# Fitting a minibinder against a four helix bundle protein

The target, a four helix bundle protein, posed a mixed chemical problem. The site combined greasy and aromatic side chains with arginines and a glutamate, so a binder had to cover nonpolar surface while accommodating the charges beside it. All structures and binding effects here were computed, not measured, and may be mistaken.

Target sequence (possibly one domain of the protein): MYQDLKVYQSAMGLCVVVYRITTGFPRIERFGLVSQMRRAAVSVSSNVAEGAERHSLKEQLRFYYIARGSITELKTQLDLSQRLGYICQDSVNVTNETYKLLNGLIRSVNYRIKQQAEPVTSNQ

Starting minibinder: DKELKKEMSEVVKQMANEPPSPELIKKVEKLIEKVEKSNLGNTKRGKAYLKLIKALLEVFKEEAKQ

Computed backbone of the complex, before any changes:
């Protein structure tokens, strides 16, 4: 509950950063990289929120993996944007905190799934 | 409550895919008011989502002036 809210809030901050960064892109990119990067950023927060609404731990994990895939896509697009000269090198790493927090959430859910599979193992 | 969360998600996706327009800006502004008057607007998640949409709308309005 709280951990998924923290990840969600970080993902929302990432969305704002991406929107502001892409405002400076050339007009020819409006329906190319700008749109794609903004969709990827929105997908992160959307999938974290959707996962958090699920009762099943396996369903939660499915949405969190989709969110992580969107962060990876966005990171690639940020790397490309830097190579094209649209953003500075410092901006390439804006995904790092959200990625770290989401991985922590994924590990937490995986641990809880494992405990459901091994409920009688006491000291092992 | 779910329907309102769905509307918010759809509007954010629409802002990502469409250029700024007076119609879309008005649609987003109306949705913000609707959420603020709802029970969703008093929750921690709803407040976080409102903050996001308002920030994105601000950027969207700046783009509309260019």
């Amino acid at each position: 509950m709280y951990q998924d809210l923290k990840v969600y809030q970080s993902a929302m901050g990432l969305c704002v950063v991406v929107y502001r960064i892409t405002t400076g892109f050339p007009r020819i990119e409006r329906f190319g990289l700008v749109s794609q990067m903004r969709r990827a950023a929105v997908s992160v927060s959307s999938n974290v929120a959707e996962g958090a609404e699920r009762h099943s731990l396996k369903e939660q994990l499915r949405f969190y993996y989709i969110a992580r895939g969107s962060i990876t896509e966005l990171k690639t697009q940020l790397d490309l944007s830097q190579r094209l000269g649209y953003i500075c090198q410092d901006s390439v790493n804006v995904t790092n905190e959200t990625y770290k927090l989401l991985n922590g959430l994924i590990r937490s859910v995986n641990y809880r799934i494992k405990q459901q599979a091994e409920p009688v193992t006491s000291n092992q | 409550d779910k329907e309102l969360k769905k509307e918010m998600s759809e509007v954010v996706k629409q802002m990502a895919n469409e250029p700024p327009s007076p119609e879309l800006i008005k649609k987003v502004e109306k949705l913000i008011e609707k959420v603020e008057k709802s029970n969703l607007g008093n929750t921690k998640r709803g407040k976080a989502y409102l903050k996001l949409i308002k920030a994105l709308l601000e950027v969207f309005k700046e783009e509309a002036k260019q």

The 66-residue binder faced the target mainly with helices 1 and 3. Each step made one or two substitutions in the baseline, meaning the best design up to that point.

## The edge around target Tyr19 and Arg38

The first step was Met15→Val in helix 1, where the methionine only grazed target Tyr19 and Arg30. With this substitution applied, predicted binding persisted essentially unchanged, and the baseline stayed. Valine packed against Tyr19, while small contacts came and went elsewhere. The long methionine side chain was apparently dispensable.

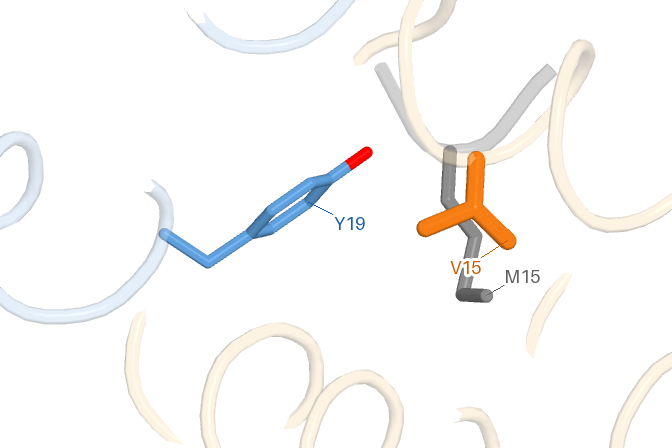
Met15→Val beside target Tyr19, with the old side chain gray, the new one orange and target residues blue. Here and below, any dashes link polar atoms that lie close in one sampled model; the text counts only contacts that most of the models share.

Next came Glu63→Pro, late in helix 3, where the glutamate formed a salt bridge with target Arg38. With proline, the binder was predicted to hold the target less firmly, so it was dropped. No reliable pose emerged. Proline removes the charge and disrupts helical hydrogen bonding, and either could have mattered.

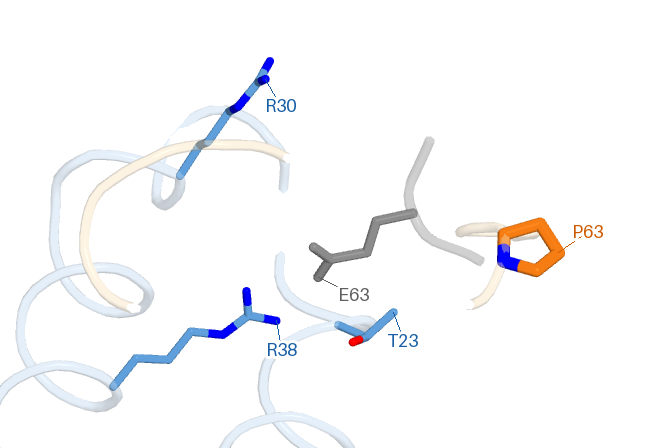
Glu63→Pro with target Thr23, Arg30 and Arg38.

## Helix 3 along target Tyr8, Met12 and Val16

Glu36→Ala and Tyr49→Phe went in together. Glu36, in helix 2, had no consistent target contact, while Tyr49, in helix 3, rested on target Tyr8. Modeling suggested that the binder gained affinity, and the pair entered the baseline. Phe49 packed on target Met12, binder Arg45 picked up Tyr8, and Ala36 stayed clear of the target. Losing the hydroxyl may have suited this greasy patch, but neither substitution was tested alone.

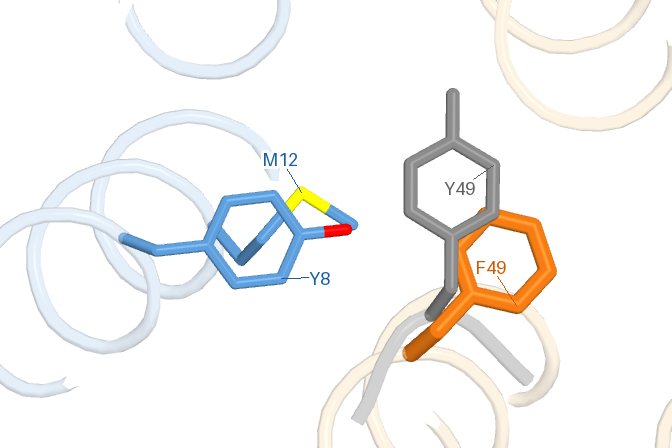
Tyr49→Phe with target Tyr8 and Met12.

Ala55→Ser added a hydroxyl to a small helix 3 residue lying against target Val16. Following the substitution, predicted binding was about the same, and alanine stayed. Serine kept the Val16 contact, probably because it takes up little more room.

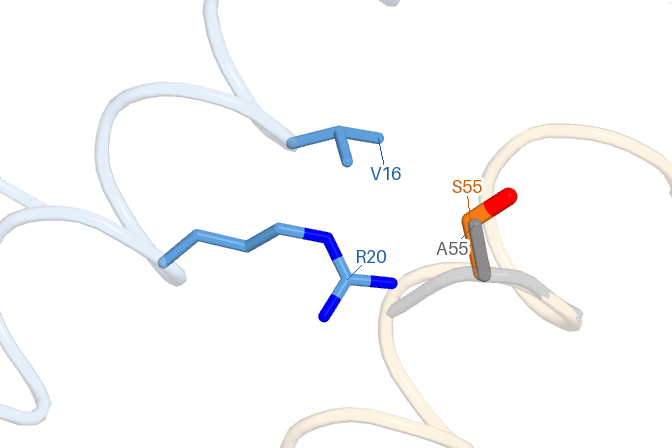
Ala55→Ser near target Val16 and Arg20.

The next step combined Arg45→Leu with Ala55→His. Arg45 lay against target Tyr8 and Ala49 and paired with target Glu53, while Ala55 touched Val16. Engineered into the baseline, the pair loosened predicted binding and was rejected. The complex could not be placed with confidence. Losing the salt bridge and crowding Val16 were both plausible causes, which this step could not separate.

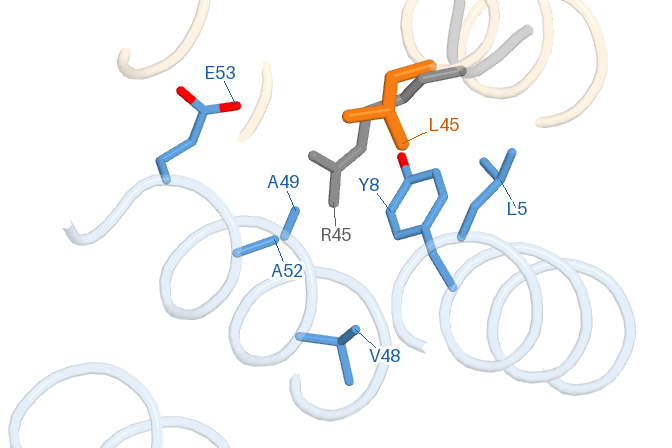
Arg45→Leu near target Tyr8, Ala49 and Glu53.

Phe49→Thr replaced the ring that sat on target Met12. When it was applied, binding was expected to weaken, so phenylalanine remained. Threonine hydrogen-bonded to target Tyr8, and binder Ala48 now touched Met12. A small polar residue probably could not make up for the ring's broad nonpolar surface, even with a new hydrogen bond.

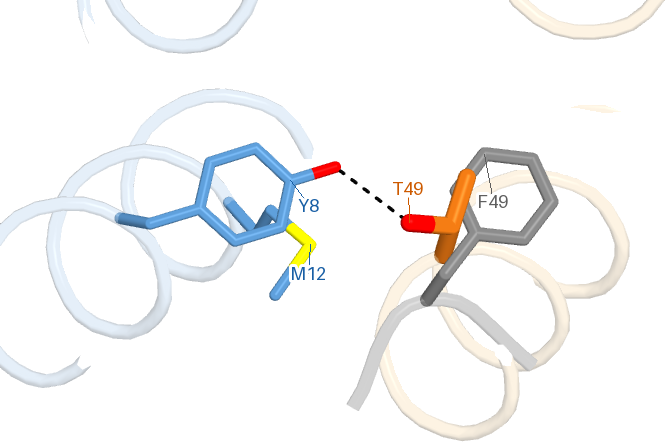
Phe49→Thr beside target Tyr8 and Met12.

Arg45→Asp reversed the charge of the residue that touched target Tyr8 and Ala49 and bridged to Glu53. With aspartate, the modeled binder held the target far less firmly, and the variant was discarded. It gave no trustworthy pose. Aspartate is likely too short to reproduce the packing, and would bring negative charge toward Glu53.

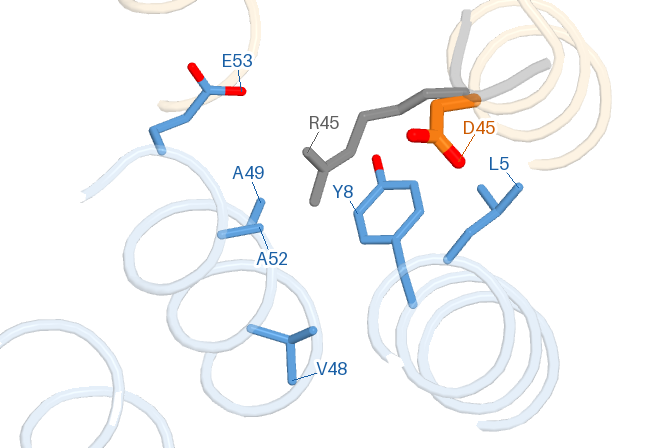
Arg45→Asp laid onto the earlier design's pose, near target Tyr8, Ala49 and Glu53.

## The patch around target Tyr19 and Val42

Met15→Phe put a ring where the methionine just brushed target Tyr19. Modeling suggested that the binder lost affinity, and methionine was kept. The pose was too uncertain to read contacts from. Since valine had been tolerated, the trouble may have been the ring's rigid bulk.

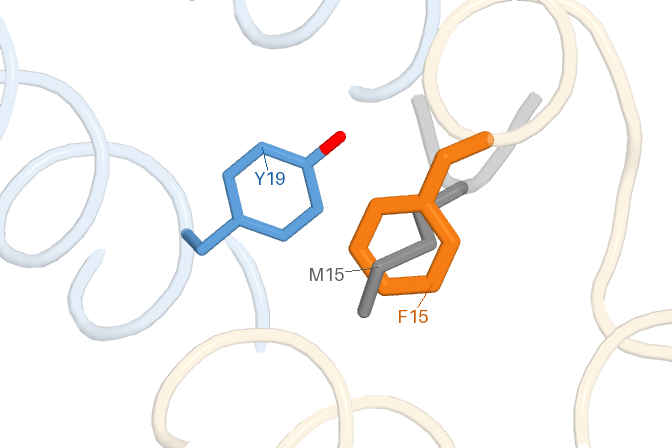
Met15→Phe next to target Tyr19.

Leu56→Phe enlarged a helix 3 residue that nestled against target Val16 and Tyr19. Following this substitution, predicted binding was reduced, and leucine stayed. Again no dependable pose was found. Both residues are hydrophobic, so shape was the likelier problem.

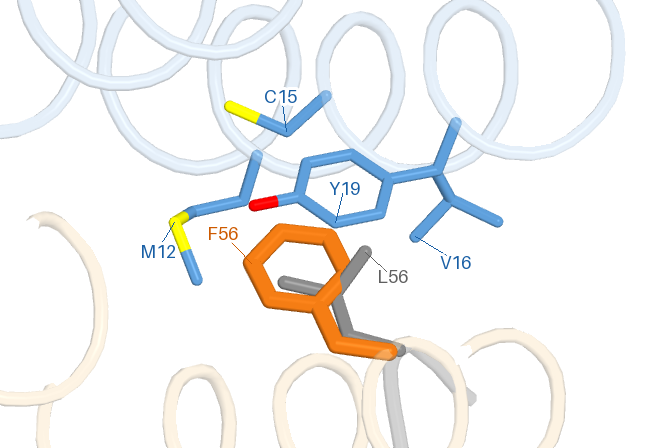
Leu56→Phe among target Met12, Cys15, Val16 and Tyr19.

Val12→Arg introduced a charge in helix 1, where the valine packed against target Val42. Built into the baseline, it loosened modeled binding and was set aside. Arginine still touched Val42 and added a hydrogen bond to target Ser46, but the salt bridge from binder Arg45 to target Glu53 disappeared. A long, charged side chain seemed a poor match for this nonpolar spot.

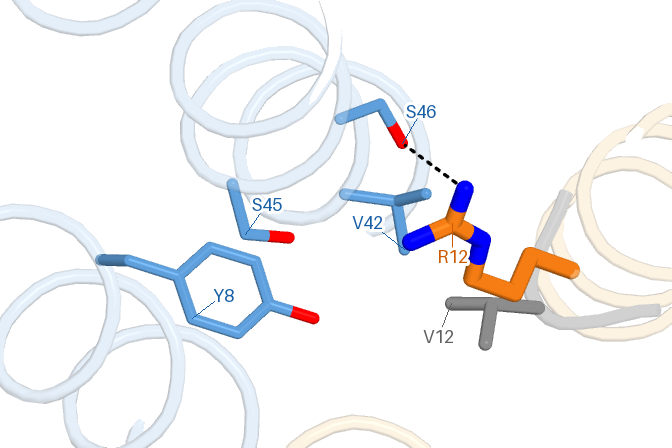
Val12→Arg with target Tyr8, Val42 and Ser46.

## The charged ends of the interface

Lys5→Leu and Glu63→Arg altered two salt-bridging residues at once: Lys5 in helix 1 paired with target Glu53, and Glu63 with target Arg38. With both applied, binding was expected to weaken sharply, so neither was kept. No convincing pose remained. Leucine cannot form a salt bridge and Arg63 would likely repel Arg38, though their separate effects were unknown.

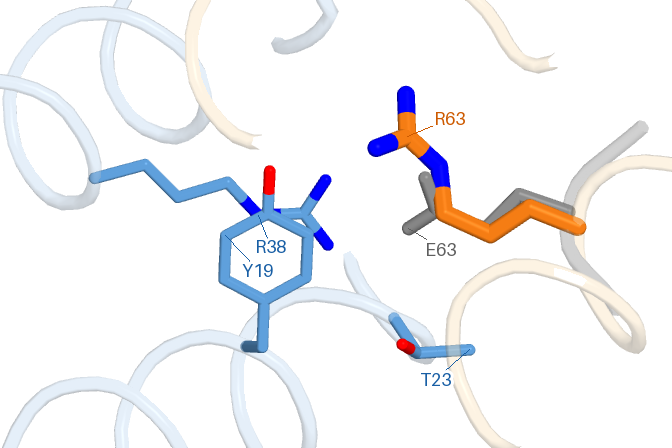
Glu63→Arg near target Tyr19, Thr23 and Arg38.

## The center, around target Met12

Leu52→Gly removed a side chain from the middle of helix 3 that had packed on target Met12. With glycine, the binder was predicted to hold the target much more firmly, and this became the baseline. Gly52 only skimmed target Met12 and Val16, so the contacts alone did not explain the gain. Glycine usually costs helix stability, but here it may have relieved crowding and let the helix settle closer.

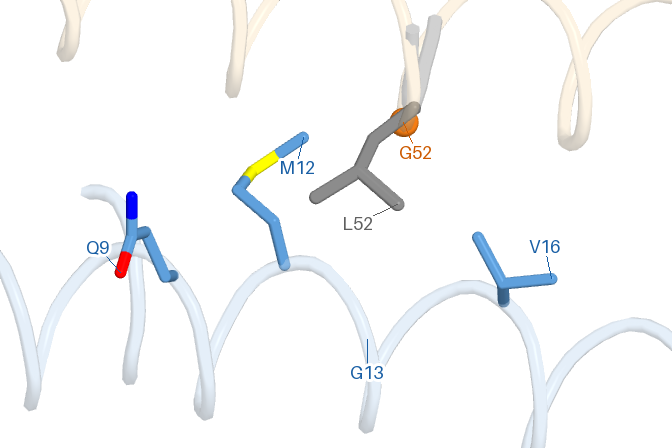
Leu52→Gly facing target Gln9, Met12, Gly13 and Val16.

Val12→Ile added one carbon to the binder residue touching target Val42. Modeling suggested a gain in affinity, and isoleucine was carried forward. It kept the Val42 contact and also reached target Met12. The extra carbon probably filled nonpolar space without bringing in a charge, as arginine had.

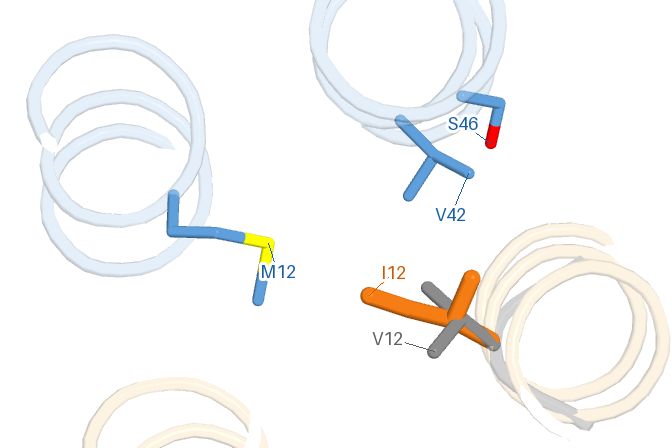
Val12→Ile with target Met12, Val42 and Ser46.

Ala48→Gly and Phe49→Leu were then made together. In this baseline, Ala48 packed on target Tyr8, while Phe49 only lightly touched Tyr8 and Met12. Following the pair, predicted binding was greatly reduced, and both were dropped. The binder shifted: Gly48 made a backbone hydrogen bond to target Gln9, and Leu49 packed on target Leu5 and Tyr8. Binder Ala16 lost its backbone hydrogen bond to target Tyr19 and its contact with Arg38. The original pair may have helped position the whole binder, but the loss could not be pinned on either substitution.

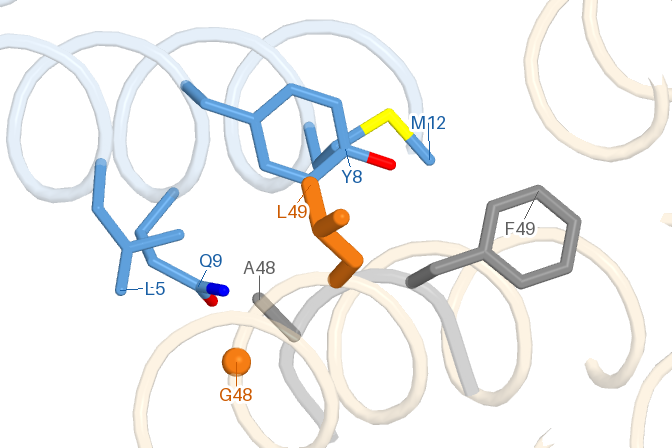
Ala48→Gly and Phe49→Leu near target Leu5, Tyr8, Gln9 and Met12.

Gly52→Leu restored the original side chain where glycine skimmed target Met12 and Val16, now with Ile12 present in the binder. Engineered into the baseline, it greatly loosened predicted binding, so glycine stayed. Leucine regained its Met12 contact, but packing was lost between binder Lys5 and target Glu53, binder Asn17 and target Arg39, and binder Leu56 and target Cys15. These scattered losses fit the idea that leucine propped the surfaces apart.

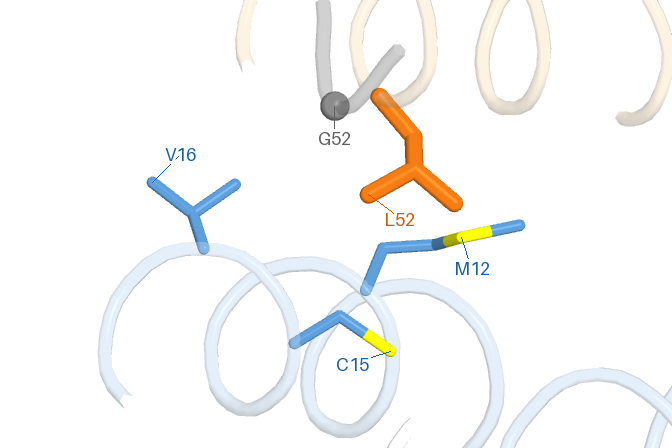
Gly52→Leu with target Met12, Cys15 and Val16.

## The flanks, at target Tyr19, Arg39 and Glu53

Met15→Val was paired with Arg45→Lys. Met15 now made a backbone hydrogen bond to target Tyr19, and Arg45 packed on target Tyr8 and bridged to Glu53. When both were applied, binding was expected to weaken greatly, and the baseline stood. Val15 kept the hydrogen bond and packed on Tyr19, but Lys45 turned to target Asp4 and Leu5, and binder Ala16 lost its packing on target Arg38 and Arg39. Valine's earlier neutrality made lysine the likelier cause, although that result came from a different baseline.

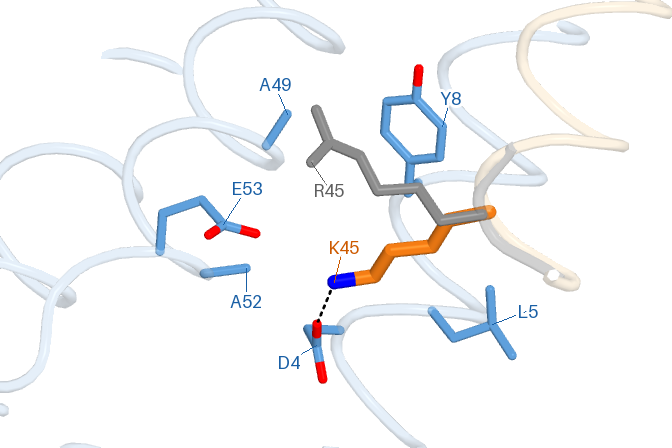
Arg45→Lys near target Asp4, Leu5, Tyr8 and Glu53.

Ala16→Glu changed a residue at the end of helix 1 that was tucked against target Arg38, Arg39 and Val42, with its backbone hydrogen-bonded to Tyr19. With glutamate, the modeled binder held the target far less firmly, so alanine remained. Glu16 formed a salt bridge with Arg39 and still packed on it and Val42, but lost the Tyr19 hydrogen bond and the Arg38 contact. Binder Asn17 and Lys5 also lost packing. The close fit of alanine was probably worth more than the new charge pair.

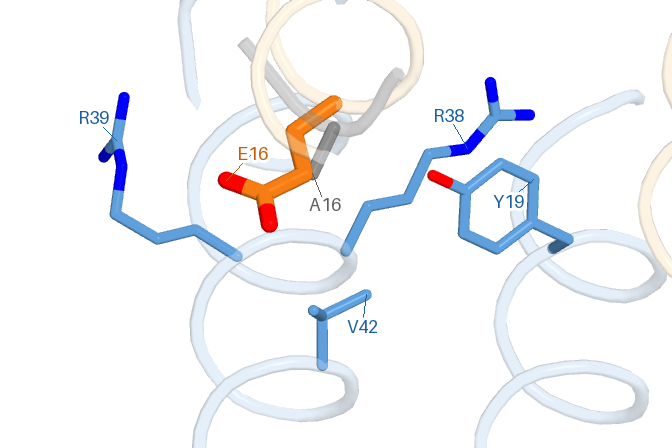
Ala16→Glu among target Tyr19, Arg38, Arg39 and Val42.

## What this target wants from a binder

The best design carried Val12→Ile, Glu36→Ala, Tyr49→Phe and Leu52→Gly. It had a confidently modeled interface and was predicted to bind far better than the starting design.

Final sequence: DKELKKEMSEVIKQMANEPPSPELIKKVEKLIEKVAKSNLGNTKRGKAFLKGIKALLEVFKEEAKQ

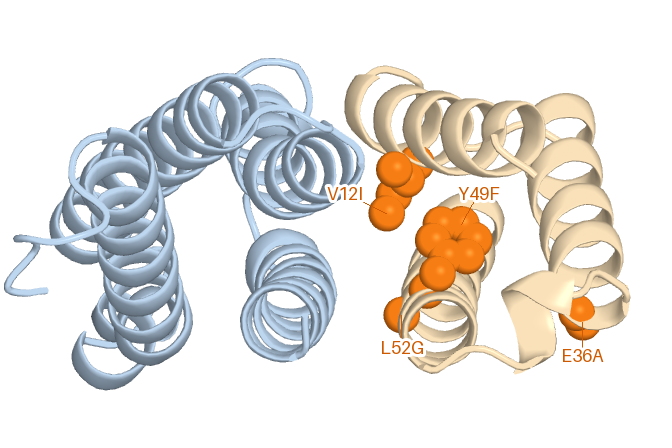
The whole final complex, with the target pale blue, the binder pale orange and side chains that differ from the start as orange spheres.

In the center, the predictions favored close nonpolar packing with carefully limited bulk. That meant binder Ile12 against target Met12 and Val42, Leu56 against target Cys15, Val16 and Tyr19, and above all Gly52 opposite Met12. Binder position 16 favored a small alanine, with its backbone bonded to target Tyr19. The binder's Ala48 and Phe49 were best left together, and position 55 accepted alanine or serine.

Toward the ends, the predictions favored complementary charges: binder Lys5 and Arg45 with target Glu53, and binder Glu63 with target Arg38. Arg45 also packed on target Tyr8, and every variant replacing it fared worse, even one that kept the positive charge.

The models argued against phenylalanine at binder positions 15 and 56, leucine at 52, proline at 63 and charge reversal at the salt bridges. They also disfavored Arg12, Glu16 and Thr49, each of which gained a hydrogen bond or salt bridge yet lost predicted affinity.